Interviewer: What surface does this minibinder cover?

Designer: Mainly the exposed β-sheet of the bacterial iron-sulfur cluster assembly protein CyaY, with neighbouring loops and the edge of a helix. All structures and binding outcomes here are computational predictions, not measurements.

Interviewer: The target sequence is: MNSHALDDSRYHTLADATFARIEQRLDDADLDFEVSGGVLTIEMDDGSKIILNRQPPVHEIWLAAKSGGFHFAWDGERWFSKRESASLDELLHRCIRLQGGPELGAP

The starting binder is: STAEEVEQLERQLRSIKQIAKLAREALEEGDFDLFENLVRNLGEQVGLFPEEAEEVIANFRRERQQ

Folding the sequences together gives this model.
């Protein structure tokens, strides 16, 4: 038993809230997106895409973009990539900007 | 419960199918960087060894160079 690990129910609650919050940020920035099969696909004005998906078996959220593939785990406060030393919100914003997208509002 | 576990597996399968579809679309659209990143994600999700995913990418790159 671990006191900092997510159980499945808690993971899904956090992930769902995170996806809903990100979808609102995308709406506020006037970016198109689609959800299918539990996968969030962001379509940039130039036709390029950025993909976010849940990874329940490891309690993570994964991001795929032109600039790379990134995995995030909940650290108690936010979804964080140890490899990149950055949060999901930070890396998503960076990927959007690198692909010609707008500034996002604060998370 | 067994029912919850089956539902979770079904959701994983739909996610895998969607990621595969997006990888094919990236390839068709010429976004080769996204294609490679999606193939890596798909490989990890379906349990391929990292070496096998990189071999697919390497073969893709060679064919594109010809």
């Amino acid at each position: 038993m671990n006191s900092h690990a997510l159980d499945d129910s808690r993971y899904h609650t956090l992930a769902d809230a995170t996806f809903a919050r990100i979808e609102q940020r995308l709406d506020d920035a006037d970016l198109d997106f689609e959800v299918s099969g539990g996968v969030l696909t962001i379509e940039m004005d130039d036709g390029s895409k950025i993909i976010l998906n849940r990874q329940p078996p490891v309690h993570e959220i994964w991001l795929a973009a032109k600039s790379g593939g990134f995995h995030f785990a909940w650290d108690g406060e936010r979804w964080f990539s140890k490899r990149e030393s950055a949060s999901l919100d930070e890396l998503l914003h960076r990927c959007i900007r690198l692909q010609g997208g707008p500034e996002l509002g604060a998370p | 419960s067994t029912a919850e576990e089956v539902e979770q597996l079904e959701r994983q399968l739909r996610s895998i199918k969607q990621i595969a579809k997006l990888a094919r679309e990236a390839l068709e659209e010429g976004d080769f960087d996204l294609f490679e990143n999606l193939v890596r994600n798909l490989g990890e999700q379906v349990g391929l060894f990292p070496e096998e995913a990189e071999e697919v990418i390497a073969n893709f790159r060679r064919e594109r160079q010809q």

Binder Leu38, in helix 2, rests against target Ile51 and Ala64. What does L38Y do?

Designer: It is predicted to weaken binding. Tyrosine keeps both contacts and hydrogen-bonds to the target's Lys49 backbone, but binder Glu29 loses its salt bridge to Lys49. The larger ring may displace its neighbours.

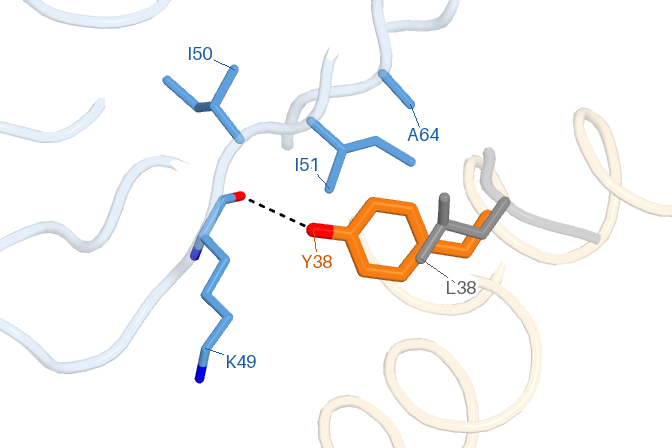
L38Y beside target Lys49, Ile51 and Ala64, with the old side chain gray, the new one orange and target residues blue. In every panel, a dashed line is a polar contact in that particular model; the description keeps to bonds found in a majority of the models.

Interviewer: What about Q18F/E29R/N37D? Binder Gln18 touches target Ser36 and Val39, Glu29 pairs with Lys49, and Asn37 hydrogen-bonds to the Ala65 and Lys66 backbone.

Designer: The modelled interaction gets much weaker, with no reliable placement of the binder. Arginine could repel target Lys49, and aspartate lacks asparagine's hydrogen-bond donor, but neither effect is isolated.

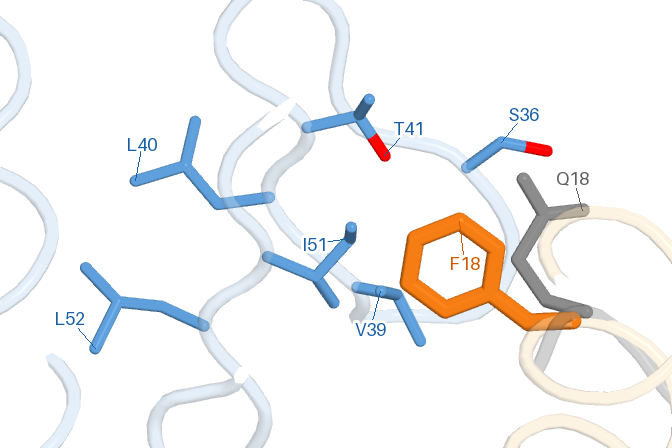
Q18F, overlaid on the earlier pose, near target Ser36, Val39 and Ile51.

Interviewer: And L22K, where the binder's leucine contacts target Ile51?

Designer: It is predicted to be neutral and isn't kept. Lysine still reaches target Ile51, touches Thr41 and pairs with Glu34, perhaps offsetting binder Leu34's lost contact with Ile51.

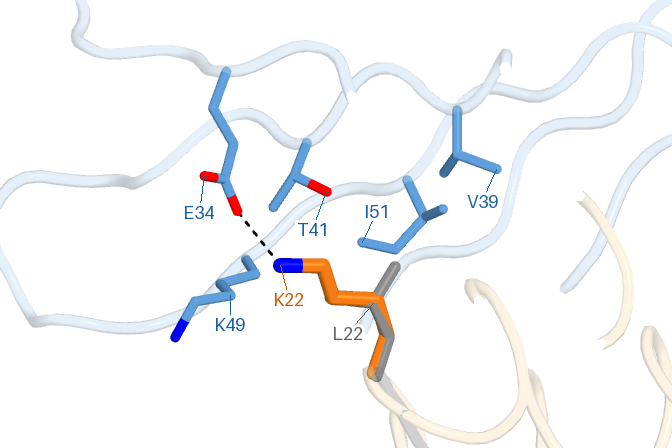
L22K with target Glu34, Thr41 and Ile51.

Interviewer: D33W/N37Q replaces binder Asp33, against target Lys66, and the backbone-bonding Asn37. What happens?

Designer: This candidate is predicted to be deleterious. Tryptophan touches target Lys66 and Gly68, but glutamine only grazes the surface. The binder shifts, losing its Asp31 salt bridge to Lys66. Asparagine's backbone bonds may depend on its shorter reach.

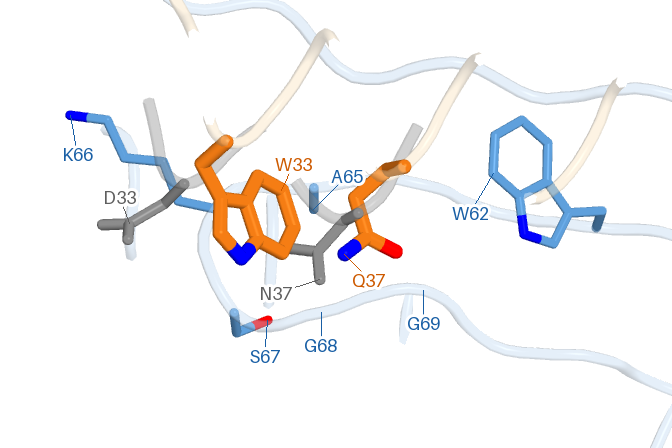
D33W/N37Q near target Ala65, Lys66 and Gly68.

Interviewer: How does Q12M/L22I/Q45R fare? The original residues touch target Pro57, Ile51 and Gln55, respectively.

Designer: Predicted binding weakens. Methionine keeps target Pro57, isoleucine meets Thr41 and Ile51, and arginine touches Trp62 and hydrogen-bonds to Asn53. However, binder Leu34 and Leu38 lose hydrophobic contacts and Asp31 loses its salt bridge, which may outweigh the gains.

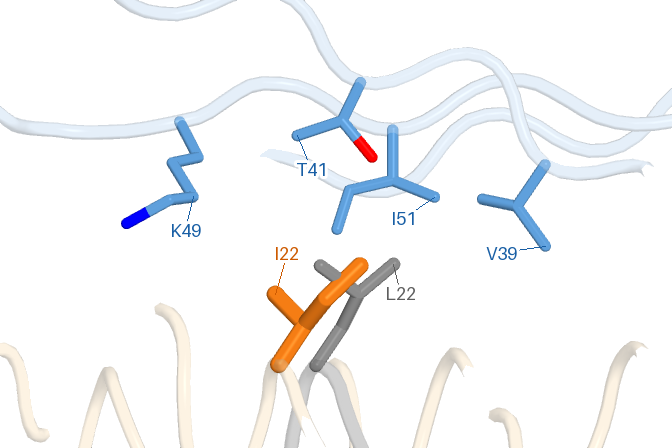
L22I near target Thr41 and Ile51.

Interviewer: Consider S15D/L34W/N37Y. Binder Ser15 brushes target Gly37, Val39 and Asn53; Leu34 lies against Lys49, Ile51, Ala64 and Ala65; Asn37 bonds to the backbone.

Designer: It is predicted to weaken binding greatly, leaving the binder's position uncertain. Two large rings may not fit so close to the sheet, though the added charge could also matter.

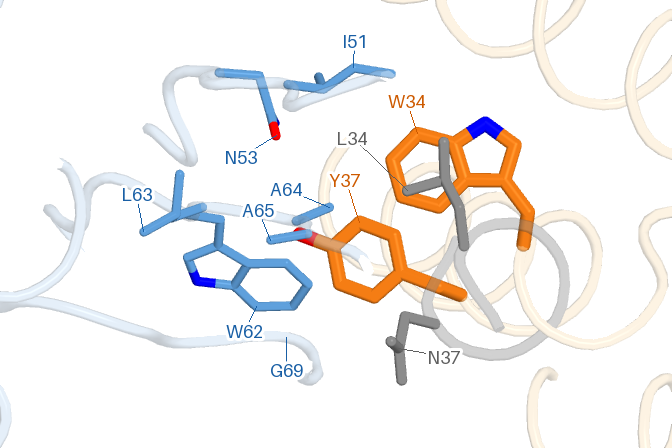
L34W/N37Y near target Ile51, Trp62, Ala64 and Ala65.

Interviewer: And D31Q/L38D, at the binder's salt bridge to target Lys66 and its contact with Ile51 and Ala64?

Designer: The pair is predicted to be strongly deleterious, and no dependable complex emerges. Removing a charge pair while putting a carboxylate against hydrophobic side chains is probably costly.

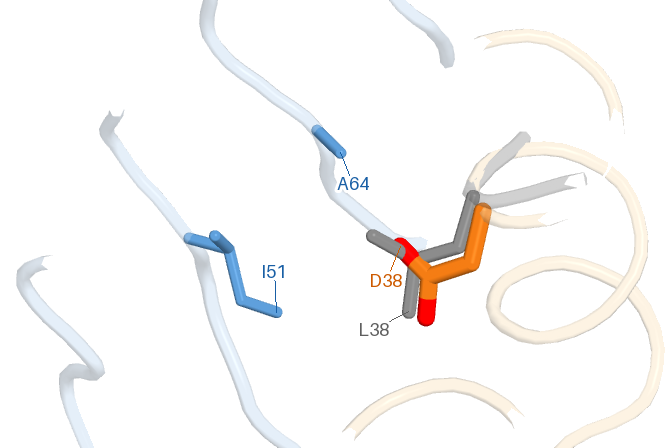
L38D, overlaid on the earlier pose, beside target Ile51 and Ala64.

Interviewer: L22Y/L34Y/N37I changes both binder leucines beside target Ile51, plus the backbone-bonding asparagine. What follows?

Designer: The modelled interaction gets far weaker. Tyr22 hydrogen-bonds to target Glu34 and Thr41, and Tyr34 to the Lys49 and Ala64 backbone. But isoleucine cannot make Asn37's bonds, and binder Glu29's salt bridge goes. The new bonds apparently don't compensate.

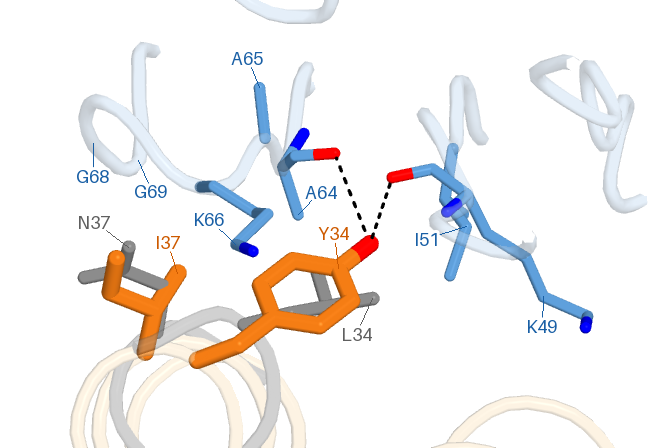
L34Y/N37I near target Lys49, Ala64, Ala65 and Gly68.

Interviewer: What of L22I/L34D/E44W? Those leucines share target Ile51, and binder Glu44 touches Trp62.

Designer: Binding is predicted to weaken sharply, with no trustworthy binding arrangement. Burying aspartate in Leu34's hydrophobic spot is a plausible cause, although three substitutions act together.

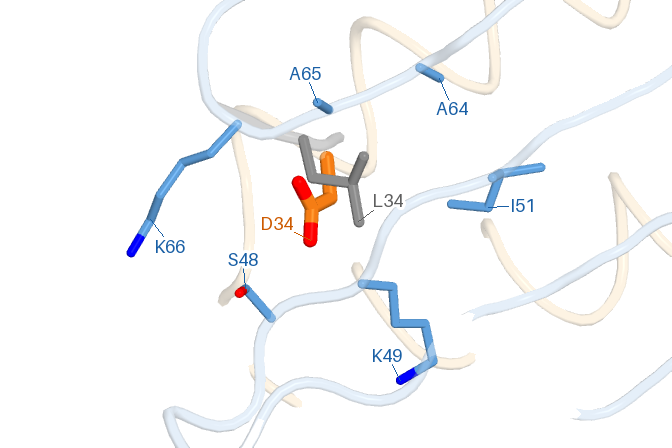
L34D near target Lys49, Ile51, Ala64 and Ala65.

Interviewer: And D33E, where the binder's aspartate touches target Lys66?

Designer: It is predicted to strengthen binding and becomes the best design so far. Glutamate still touches Lys66. Elsewhere, binder Asn41 hydrogen-bonds to the target's Leu63 backbone, and binder Gln45 and Leu48 reach Trp62. Helix 2 may sit better; the local contact alone doesn't explain the gain.

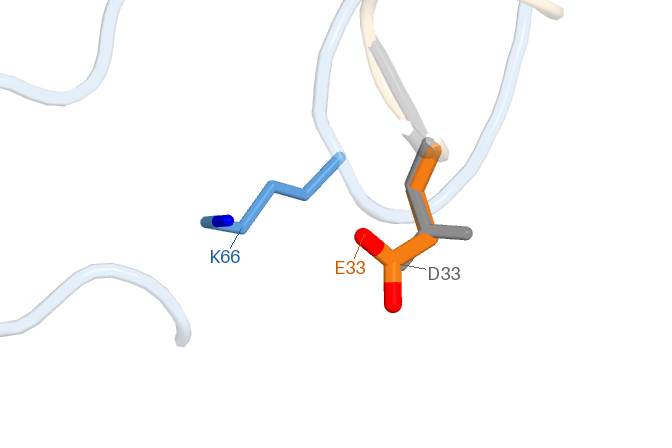
D33E beside target Lys66.

Interviewer: On that background, what about N41F/A53T? Binder Asn41 touches target Trp62 and hydrogen-bonds to Leu63 and His71; Ala53, in helix 3, has no lasting contact.

Designer: This is predicted to be beneficial, and both substitutions carry forward. Phenylalanine spreads across target Trp62, Leu63, Ala64, Gly69 and His71, while threonine stays off the interface. The ring covering that patch probably explains the gain, though it isn't tested alone.

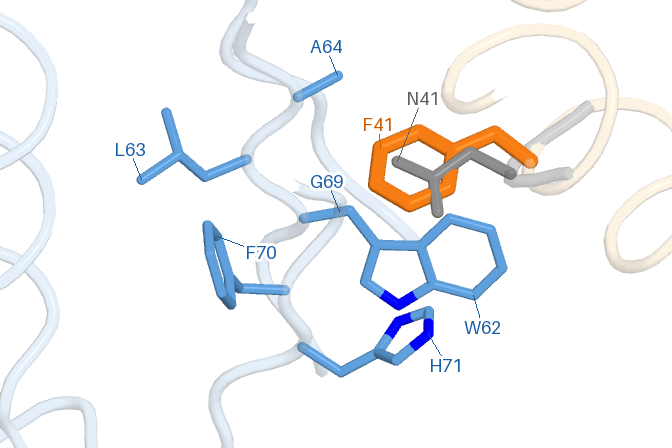
N41F among target Trp62, Leu63, Ala64, Gly69 and His71.

Interviewer: F41V/E44S replaces that ring and binder Glu44, which touches target Trp62 and hydrogen-bonds to His71. What happens?

Designer: The modelled interaction gets much weaker. Both new residues touch target Trp62 and hydrogen-bond to Gln55, valine through its backbone, but neither holds His71. Binder Asp31's salt bridge also goes. The smaller side chains seem unable to cover the patch.

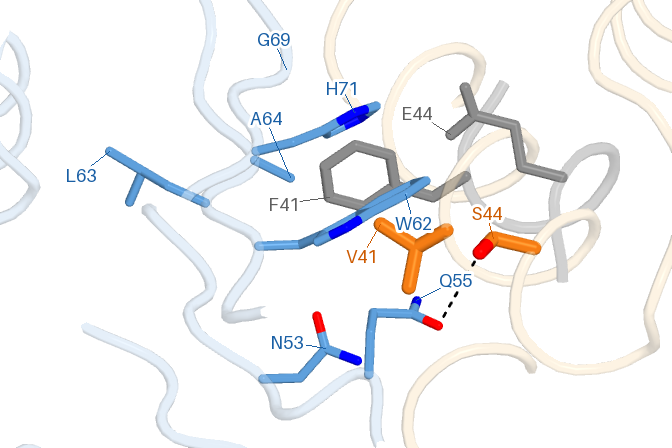
F41V/E44S near target Gln55, Trp62 and His71.

Interviewer: How about R11E/S15I/Q45M? Binder Arg11 has no stable partner, Ser15 now hydrogen-bonds to target Asn53, and Gln45 touches Gln55 and Trp62.

Designer: The candidate is predicted to strengthen binding and becomes the best design so far. Glutamate hydrogen-bonds to target His12 and touches Pro56, isoleucine lies along Asn53, Arg54 and Pro56, and methionine keeps glutamine's partners. Added nonpolar contact may help, but the credit can't be divided.

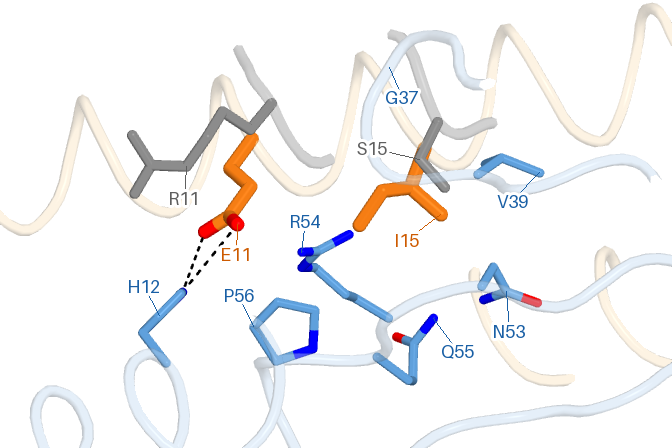
R11E/S15I near target His12, Asn53, Arg54 and Pro56.

Interviewer: Then what does E11N do to that glutamate, with its contacts to target His12 and Pro56?

Designer: It is predicted to be neutral, so glutamate stays. Asparagine loses the His12 bond and only skims Pro56, suggesting that bond contributes little.

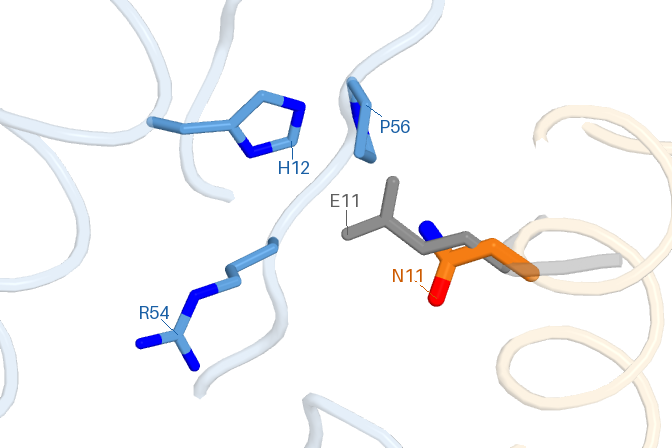
E11N near target His12 and Pro56.

Interviewer: And L34Y/E44D? Binder Leu34 now contacts target Lys49, Ala64 and Ala65, while Glu44 meets Trp62 and His71.

Designer: It is predicted to be strongly deleterious. Aspartate retains both partners, but tyrosine touches only target Lys66, and the binder shifts, rearranging helix 1's contacts. Poor accommodation of the ring seems the likelier cause.

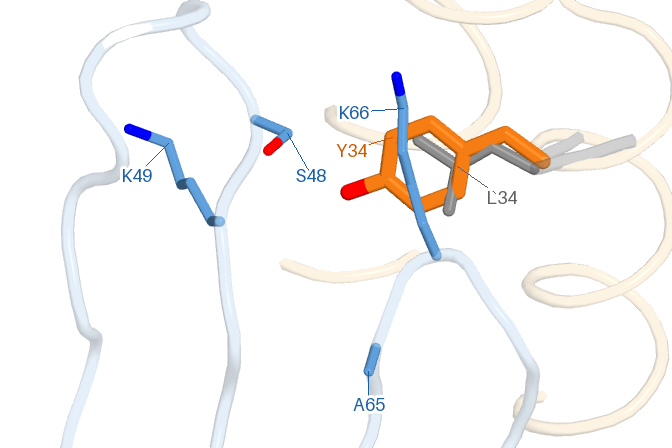
L34Y near target Lys49, Ala65 and Lys66, with the old binder overlaid on the new pose.

Interviewer: What about Q8G/I19V? Binder Gln8 hydrogen-bonds to target Asp8, and Ile19 rests against Val39 and Asn53.

Designer: Predicted binding is essentially unchanged, and neither substitution is kept. Glycine makes no consistent contact and valine just grazes isoleucine's partners, so these contacts appear dispensable.

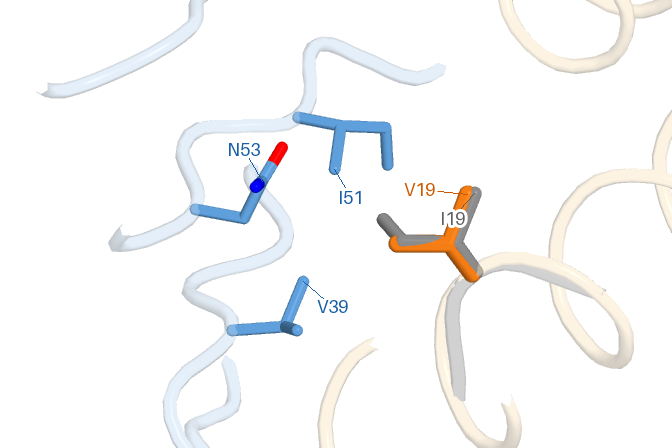
I19V near target Val39 and Asn53.

Interviewer: Which design comes out best overall?

Designer: The one carrying R11E/S15I/D33E/N41F/Q45M/A53T, with a confidently modelled interface and far stronger predicted binding than the start.

Its sequence is: STAEEVEQLEEQLRIIKQIAKLAREALEEGDFELFENLVRFLGEMVGLFPEETEEVIANFRRERQQ

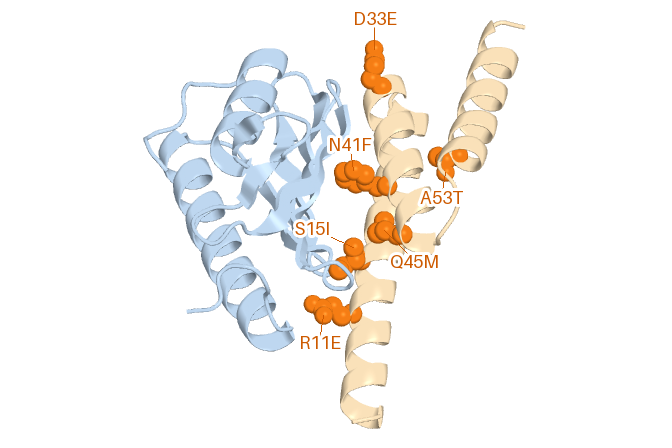
The final complex, with the target pale blue, the binder pale orange and the changed side chains as orange spheres.

Interviewer: So what does this target want?

Designer: The predictions favor leucines at binder positions 34 and 38, over the target's Ile51 and Ala64 region, and phenylalanine at 41, across Trp62 and His71. Around them, they favor Asn37 bonding to the target backbone, acidic residues at 29 and 31 facing target Lys49 and Lys66, and glutamate at 33 and 44. Nonpolar residues at 15 and 45 appear useful, while 8, 11, 19 and 22 tolerate some change.

Much of this is inferred from combined substitutions. Still, the predictions argue against aromatic rings or aspartate at 34 and 38, replacing Asn37, shrinking 41 and 44 together, or trading the lysine salt bridges for extra hydrogen bonds.